The target is CB1 cannabinoid receptor-interacting protein 1.

Target sequence: MGDIPGLVKISVSLKIQPNDGAVYFKVDGQRFGQNRTIKLLTGAKYKIEVSLRPGTVQATTMGIGGVNVPLEETSRDAQVASYTGIYDTEGVPHTKSGERQPIQVNMEFNDIGVFETVWQVKFYNYHKRDHCQWGNSFGSIEYECKPNETRSLMWINKETFH

Starting nanobody, numbered sequentially along the chain: QVQLVESGGGLVQPGGSLRLSCAASGSVDFVLYQGWYRQAPGKQRELVAHISSDGNTKYADSVKGRFTISRDNAKNTVYLQMNSLKPEDTAVYYCNEQSRDGYYTSGGTFEIIYSWGQGTQVTVSS

The two are predicted to dock like this:
Amino acid sequence: MGDIPGLVKISVSLKIQPNDGAVYFKVDGQRFGQNRTIKLLTGAKYKIEVSLRPGTVQATTMGIGGVNVPLEETSRDAQVASYTGIYDTEGVPHTKSGERQPIQVNMEFNDIGVFETVWQVKFYNYHKRDHCQWGNSFGSIEYECKPNETRSLMWINKETFH
Amino acid sequence: QVQLVESGGGLVQPGGSLRLSCAASGSVDFVLYQGWYRQAPGKQRELVAHISSDGNTKYADSVKGRFTISRDNAKNTVYLQMNSLKPEDTAVYYCNEQSRDGYYTSGGTFEIIYSWGQGTQVTVSS
Repeated sequence: MGDIPGLVKISVSLKIQPNDGAVYFKVDGQRFGQNRTIKLLTGAKYKIEVSLRPGTVQATTMGIGGVNVPLEETSRDAQVASYTGIYDTEGVPHTKSGERQPIQVNMEFNDIGVFETVWQVKFYNYHKRDHCQWGNSFGSIEYECKPNETRSLMWINKETFH
Repeated sequence: QVQLVESGGGLVQPGGSLRLSCAASGSVDFVLYQGWYRQAPGKQRELVAHISSDGNTKYADSVKGRFTISRDNAKNTVYLQMNSLKPEDTAVYYCNEQSRDGYYTSGGTFEIIYSWGQGTQVTVSS
């Protein structure tokens, strides 16, 4: 196994700015591609916090829905590395009534591959922002991942909303 | 549940070409990655190529410029075009799909299920 970690834990947190407001999800069951739908506003800024375990894991870039989210390292020790960034939804169209929107989420890392997943999202116009607060709040989404043998991508084993 | 069926393997001379196909059936919603791996006798399975849901591709260094991964979403099929084949390309080739297929535990964790094909043999020899 050499120096490759056997497991990588990736925690992603979103807070709506400027007041670090909570983000919510709705439980949709199996009616759409995913059970849970993250509720976001168009035209908003979300503070993204990323925690990586073990702390030897280094992120370089992050993308959410095709939007580049530059990450800045905020802390690092042997157990955890932490990063922050801003996800700006300016220009993102709202999601039509009755629909859900899959958005690509990816991160690149030095020497252990690519993390990629899809979030099921509903984007709301600002005048409907009260609807974004109906549902379950969450602090973070945690992924348990395993780098593949050639360090080219990560297999995601588990996803947990906390 | 997704089932994957590979085809297109065979025996070919060095310098030749083959096109592998991987047809998917069952639920295919929210596919994250589709890819090709290979395993030669006595070696670990290694990534050959993958294509993400947004169309980004990645190749092993040993196959860059010779192999091309592509996808036909209408047919739920992923292809690997292999050109300029070399004896070191001899292996069983497996297709793989990572999707949002899985189940929730009683604790609310979503456990993701991977899908693999049974493999197709590619042999490159004189």

All structures and effects on binding described here come from calculation, not experiment.

## Trial 1: L32I, S53A and Y114F

The starting nanobody is the first working design. L32I reshapes a CDR1 side chain resting on the target's Thr117 and Val118, and S53A removes a CDR2 hydroxyl that hydrogen-bonds to target Gln104. Y114F alters a CDR3 tyrosine that lies against target Trp155 and bonds to the backbone of Ile156.

Together they are predicted to diminish binding sharply, and no reliable complex emerges. The loss of both hydroxyls may contribute, but the individual effects cannot be separated.

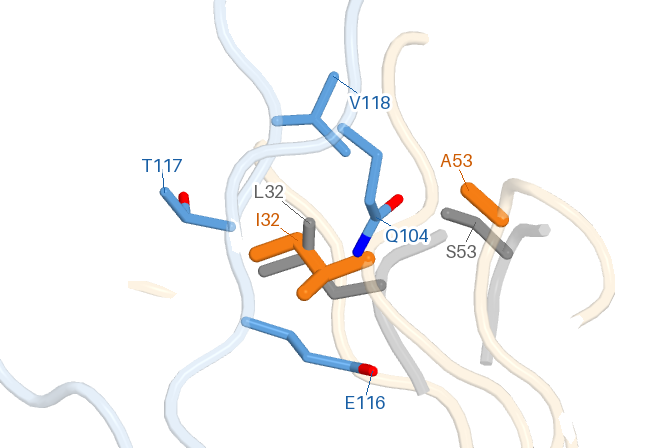
L32I and S53A near target Gln104, Thr117 and Val118, with old side chains in gray, new ones in orange and target residues in blue. Each close-up shows one of several predicted models, with close polar atoms joined by dashes; the text counts only contacts that most of the models share.

## Trial 2: Y114F

Made alone, Y114F keeps the ring that meets target Trp155 and deletes the hydroxyl bonded to the Ile156 backbone.

The mutation is predicted to be deleterious, and Tyr114 stays. The variant's placement is uncertain, but because only a hydroxyl differs, a polar tip probably has value at this position.

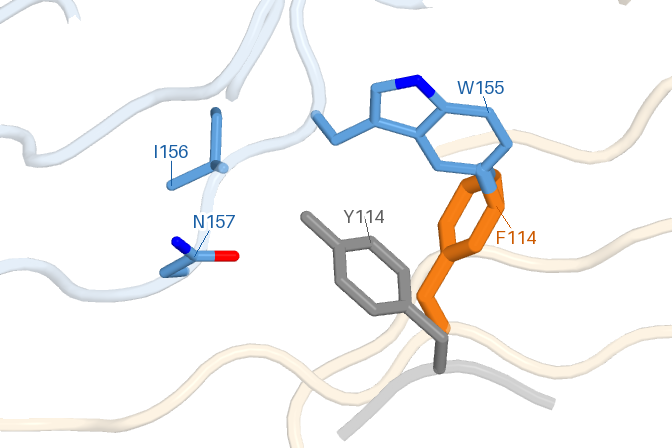
Y114F beside target Trp155, Ile156 and Asn157.

## Trial 3: V31I, Y33G and S52N

V31I enlarges a CDR1 residue with no lasting target contact, and Y33G removes a ring lying against target Glu116. In CDR2, S52N changes a serine that only grazes the same glutamate.

The calculation disfavors the set and cannot place it reliably. Glycine may cost both packing surface and loop rigidity, though either of the other mutations could contribute.

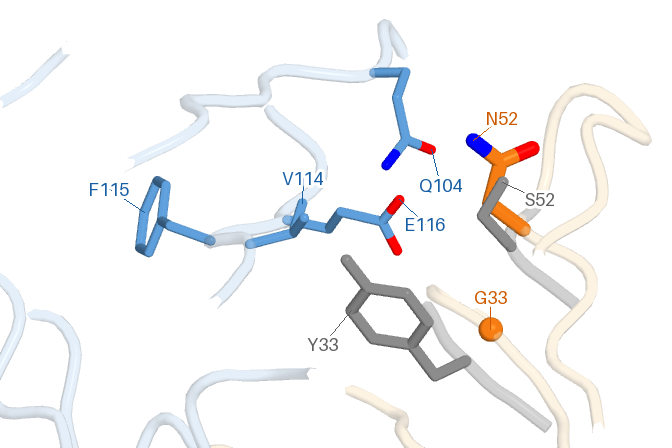
Y33G and S52N near target Gln104, Val114 and Glu116.

## Trial 4: F30Q, Y33R and R100N

F30Q and Y33R replace CDR1 rings: Phe30 covers the target's Pro102 and Val118, while Tyr33 touches its Glu116. R100N replaces a CDR3 arginine that leans on target Gln34 and forms a salt bridge with Glu159.

This combination is predicted to be strongly deleterious, with no trustworthy binding geometry. Giving up a hydrophobic contact and a charge pair at once is a plausible cause.

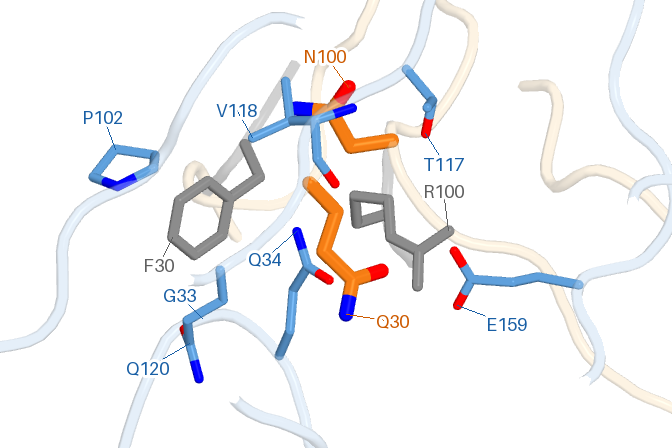
R100N and F30Q, overlaid on the working design's pose, near target Gln34, Pro102, Val118 and Glu159.

## Trial 5: K58R

Lys58 in CDR2 only brushes the target's Val114 and Ser152. K58R keeps its positive charge and extends its reach.

The mutation is predicted to be neutral and is not adopted. Arg58 settles against target Val114 and forms a salt bridge with target Glu108. A peripheral charge pair may barely repay the cost of shedding water and ordering a flexible side chain.

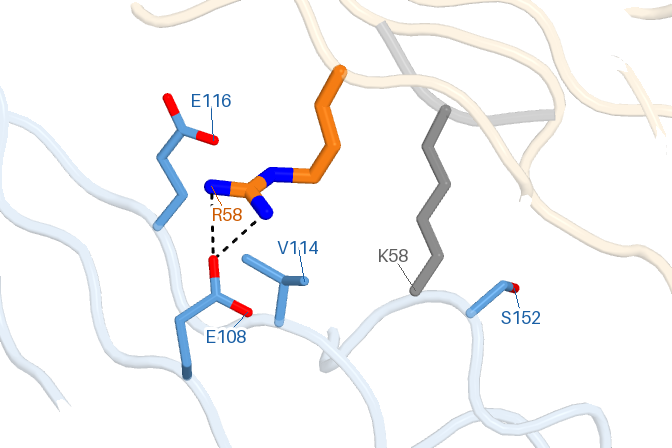
K58R among target Glu108, Val114 and Ser152.

## Trial 6: Y33H

Y33H puts a smaller, more polar ring where the nanobody's Tyr33 meets target Glu116.

Predicted binding is essentially unchanged, so the working design keeps tyrosine. His33 preserves the contact, while new hydrogen bonds join the nanobody's Ser53 backbone to target Glu116 and its Gln98 to the target's Ile156 backbone. Histidine seems an adequate substitute, but the added bonds bring no evident gain.

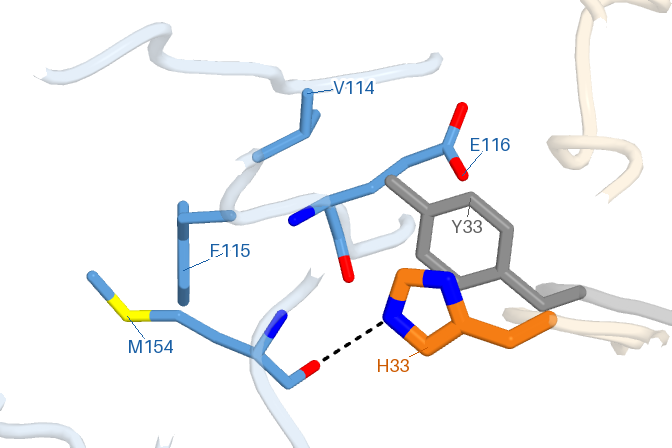
Y33H with target Val114, Glu116 and Met154.

## Trial 7: R100Y

R100Y exchanges the CDR3 arginine that touches target Gln34 and pairs with Glu159 for an uncharged aromatic residue.

The calculation strongly disfavors it and finds no dependable pose. Tyrosine cannot reproduce the salt bridge, which suggests that a long, positively charged side chain matters here.

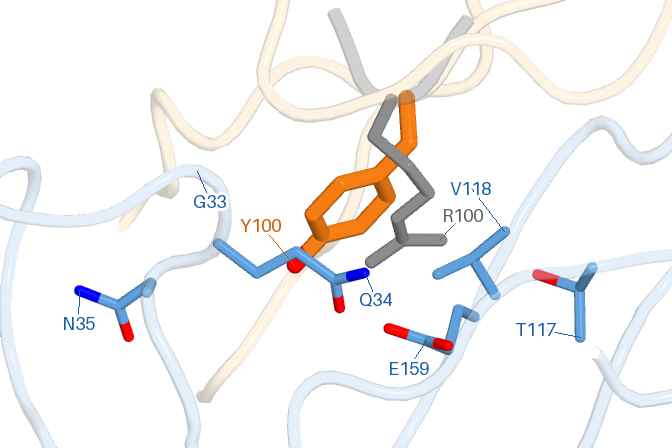
R100Y, superimposed on the working design's pose, near target Gln34, Asn35 and Glu159.

## Trial 8: G108E, F110H and I112V

G108E adds an acid where CDR3 passes lightly over target Arg36 and Glu159. F110H and I112V alter residues whose backbones hydrogen-bond to those of target Glu159 and Asn157, respectively; Ile112 also contacts target Ile156.

The trio is predicted to diminish binding, and its contacts are uncertain. Backbone pairing needs no particular side chain, but these replacements could disturb the loop shape or packing that supports it.

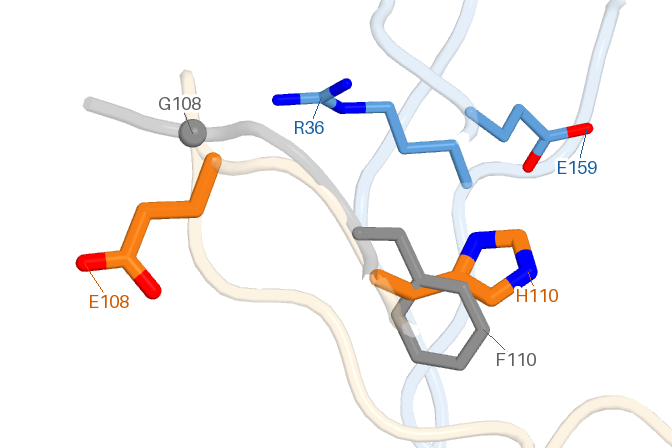
F110H and G108E beside target Arg36 and Glu159.

## Trial 9: R100A, Y104G and F110V

Within CDR3, R100A removes the salt bridge to target Glu159, and Y104G deletes a ring resting on target Asn35. F110V shrinks the residue paired with the Glu159 backbone.

The predicted effect is severely deleterious, leaving no credible model of the complex. This fits the other replacements of Arg100, although a more flexible loop could add to the damage.

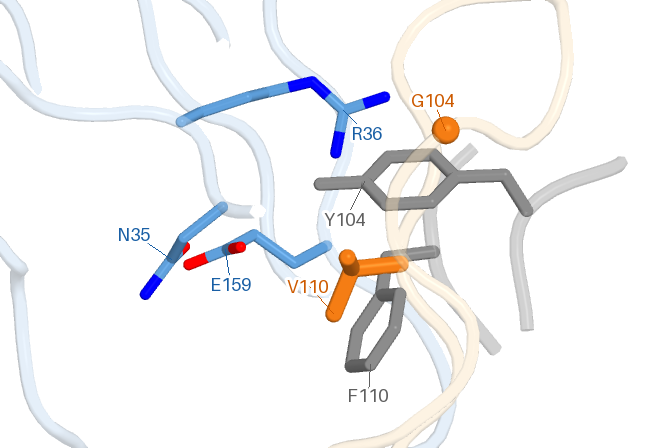
F110V and Y104G near target Asn35, Arg36 and Glu159.

## Trial 10: L32F, F110L and Y114R

L32F enlarges the CDR1 residue on target Thr117 and Val118, and F110L changes the one paired with the Glu159 backbone. Y114R replaces the tyrosine that contacts target Trp155 and bonds to Ile156.

The combination is predicted to boost binding and becomes the working design. Phe32 and Leu110 keep their predecessors' contacts, while Arg114 lies against Trp155 without the Ile156 bond. Elsewhere, the nanobody's Tyr37 and Gln98 gain hydrogen bonds to target Asn148 and the Ile156 backbone, and its Leu47 reaches target Ser152. Its Tyr104 leaves target Asn35, and its Asp54 no longer sits near the like-charged target Glu116.

The gain may reflect this broader resettling, and no single mutation can take the credit.

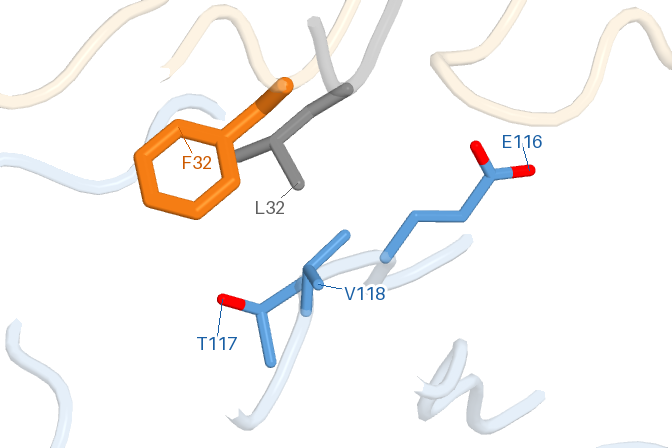
L32F beside target Glu116, Thr117 and Val118.

## Trial 11: Y33F

In the new working design, Tyr33 rests on the target's Leu153 and Trp155. Y33F removes only its hydroxyl.

The calculation favors this mutation, which is carried forward. Phe33 touches the same residues, so the contacts alone do not explain the gain. These nonpolar neighbors may prefer a ring with no hydroxyl to strip of water.

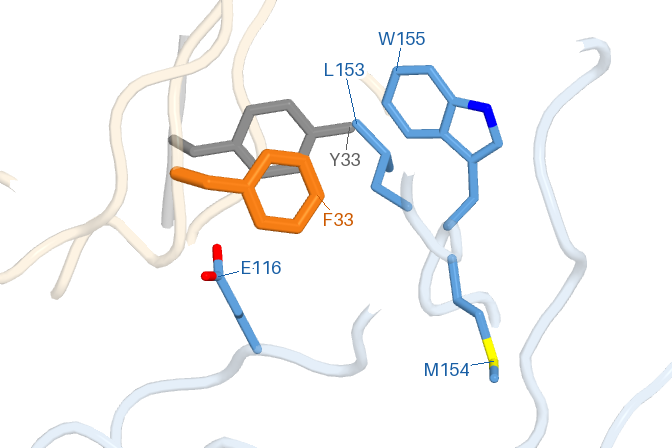
Y33F next to target Leu153, Met154 and Trp155.

## Trial 12: R114F

The nanobody's Arg114 now lies on target Trp155 and hydrogen-bonds to Asn157. R114F substitutes a nonpolar ring.

This is predicted to diminish binding greatly, and arginine stays. Phe114 still meets Trp155 but cannot form the hydrogen bond. Phenylalanine has now fallen short of both tyrosine and arginine, suggesting that the site rewards a flat group with polar character.

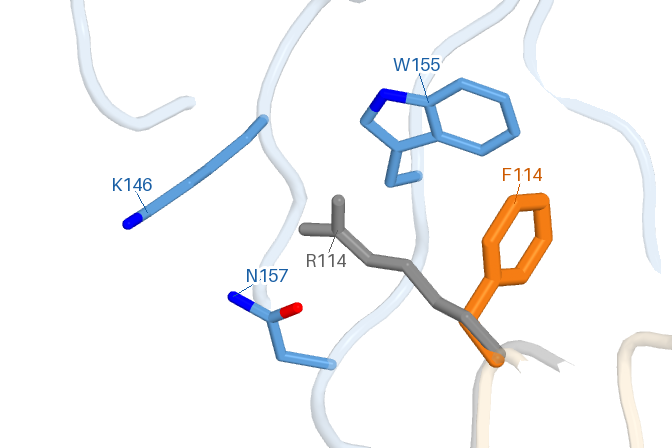
R114F among target Lys146, Trp155 and Asn157.

## Trial 13: Q98N

Gln98 in CDR3 nestles against target Trp155 and Ile156 and bonds to the latter's backbone. Q98N shortens it by one methylene group.

The mutation is strongly disfavored by the calculation. Asn98 bonds instead to the backbones of target Glu116 and Met154. Despite some new CDR3 contacts, the nanobody's Phe32, Phe33 and Tyr37 lose their respective contacts with Ile156, Trp155 and Asn148, and its Asp54 again approaches target Glu116. The shorter amide seems to find partners at the expense of the surrounding fit.

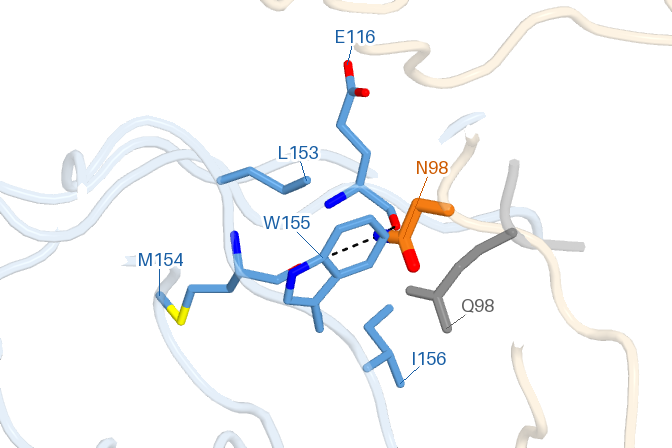
Q98N with target Glu116, Met154, Trp155 and Ile156.

## Trial 14: T109L

Thr109 in CDR3 sits against target Lys158 and hydrogen-bonds to Thr160. T109L makes it larger and wholly nonpolar.

The change is predicted to be highly deleterious. Leu109 keeps the Lys158 contact but loses the bond. Although the nanobody's Tyr104 gains contacts, its Phe30, Phe32 and Phe33 slip away from target Gln120, Ile156 and Leu153. The threonine hydroxyl probably helps align CDR3 with the target strand.

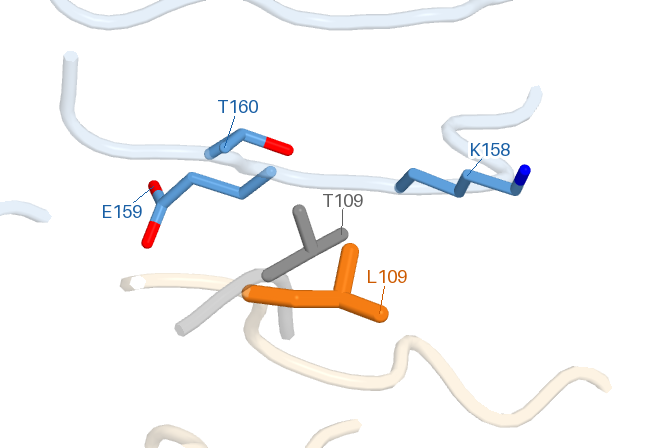
T109L alongside target Lys158, Glu159 and Thr160.

## Trial 15: N96Y

Asn96, at the base of CDR3, touches target Trp155. N96Y replaces its small amide with an aromatic ring.

The mutation is predicted to be beneficial and joins the working design. Tyr96 spans both Leu153 and Trp155 of the target. Fuller coverage of this hydrophobic patch apparently outweighs a lost hydrogen bond between the nanobody's Gly108 backbone and target Arg36.

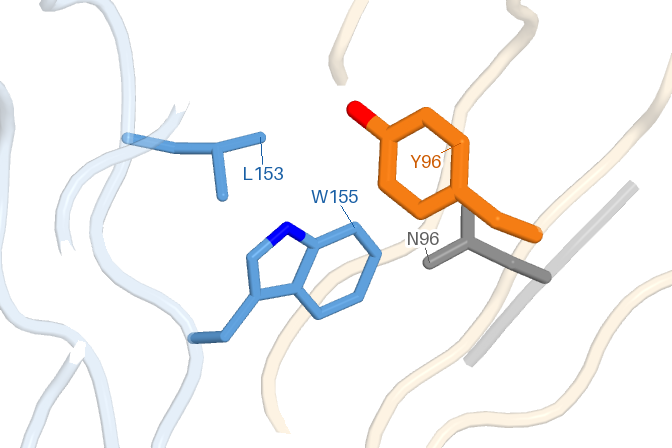
N96Y beside target Leu153 and Trp155.

## Trial 16: S53A, Q98N and G108Y

S53A removes the hydroxyl bonded to target Gln104, and Q98N shortens the residue on target Trp155 and Ile156. G108Y adds a ring where glycine skims the target's Arg36 and Glu159.

The calculation heavily disfavors the set and yields no convincing complex. Q98N was costly alone in an earlier working design, but it need not be the only cause here.

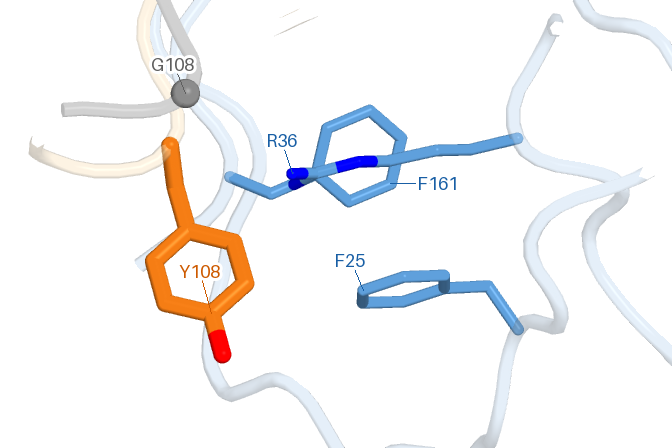
G108Y near target Phe25, Arg36 and Phe161.

## Trial 17: G108Y

G108Y is now made alone, at the CDR3 glycine that lightly touches target Arg36 and Glu159.

It is predicted to diminish binding steeply, again without a reliable pose, so Gly108 stays. The loop may lack room for a large side chain here, or need backbone angles that glycine adopts most easily.

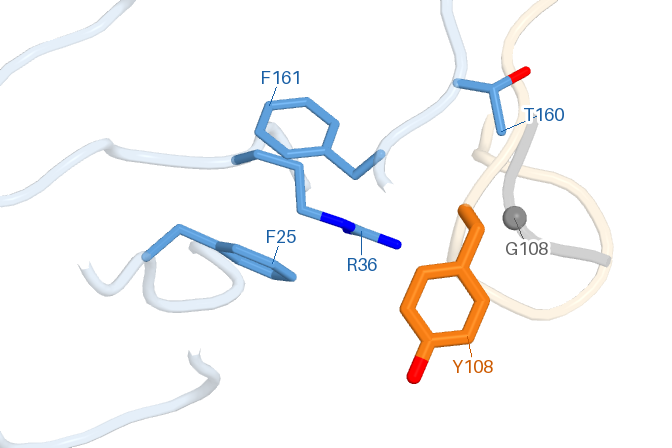
G108Y with target Phe25, Arg36, Thr160 and Phe161.

## Trial 18: S53A, Q98N and L110Y

S53A and Q98N again alter the residues bonded to target Gln104 and Ile156. They are joined by L110Y, at the position paired with the target's Glu159 backbone.

The combination is predicted to be strongly deleterious and is set aside. Tyr110 keeps the backbone pairing, meets target Arg36 and bonds to the Gln34 backbone. Ala53, however, loses the Gln104 bond, and Asn98 retains its bond to Ile156 but no longer packs against it. The nanobody's Phe30 and Phe33 also part from target Pro102 and Trp155. These scattered losses probably outweigh the new contacts, though each mutation's share is unknown.

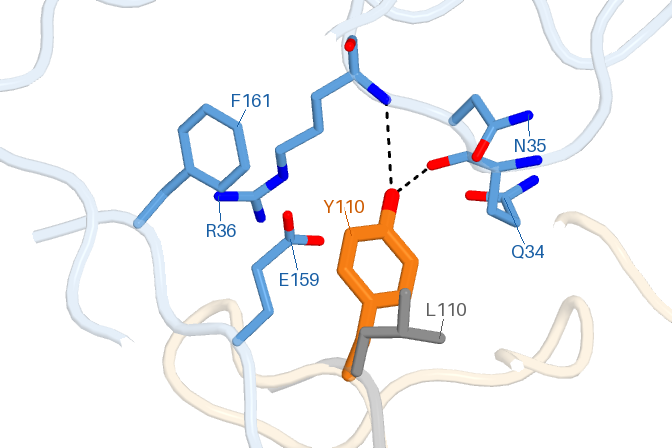
L110Y near target Gln34, Arg36 and Glu159.

## The final design

The best design carries L32F, Y33F, N96Y, F110L and Y114R. The calculation favors it by a wide margin over the starting nanobody and models its interface with confidence.

Final sequence: QVQLVESGGGLVQPGGSLRLSCAASGSVDFVFFQGWYRQAPGKQRELVAHISSDGNTKYADSVKGRFTISRDNAKNTVYLQMNSLKPEDTAVYYCYEQSRDGYYTSGGTLEIIRSWGQGTQVTVSS

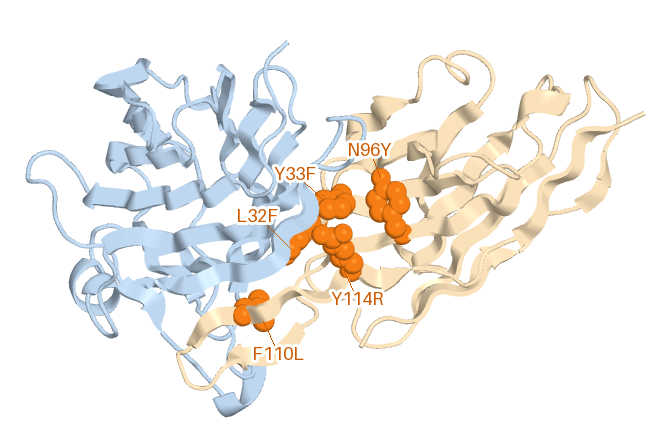
The whole final complex, with the target in pale blue, the nanobody in pale orange and side chains that differ from the start as orange spheres.

The predictions favor a binder that covers the target's Leu153 and Trp155 with broad side chains. The nanobody's Phe33 and Tyr96 touch both, while its Tyr37, Gln98, Arg114 and Trp116 also gather around Trp155. Position 114 appears to need polarity as well as packing, and position 98 the full reach of glutamine. Nearby, the rings of Phe30 and Phe32 cover a second patch around target Val118.

Polar contacts seem to keep these surfaces aligned. The nanobody's Leu110 and Ile112 pair backbone to backbone with target Glu159 and Asn157. Its Arg100 supplies a positive charge for Glu159, and the small hydroxyl residues Thr109 and Ser53 bond to target Thr160 and Gln104, although Ser53 is never changed alone.

The predictions argue against removing the charge at binder position 100, shortening Gln98, or placing a bulky residue at 108, leucine at 109 or phenylalanine at 114. They favor fuller aromatic coverage of the target's hydrophobic patch with these polar anchors left in place.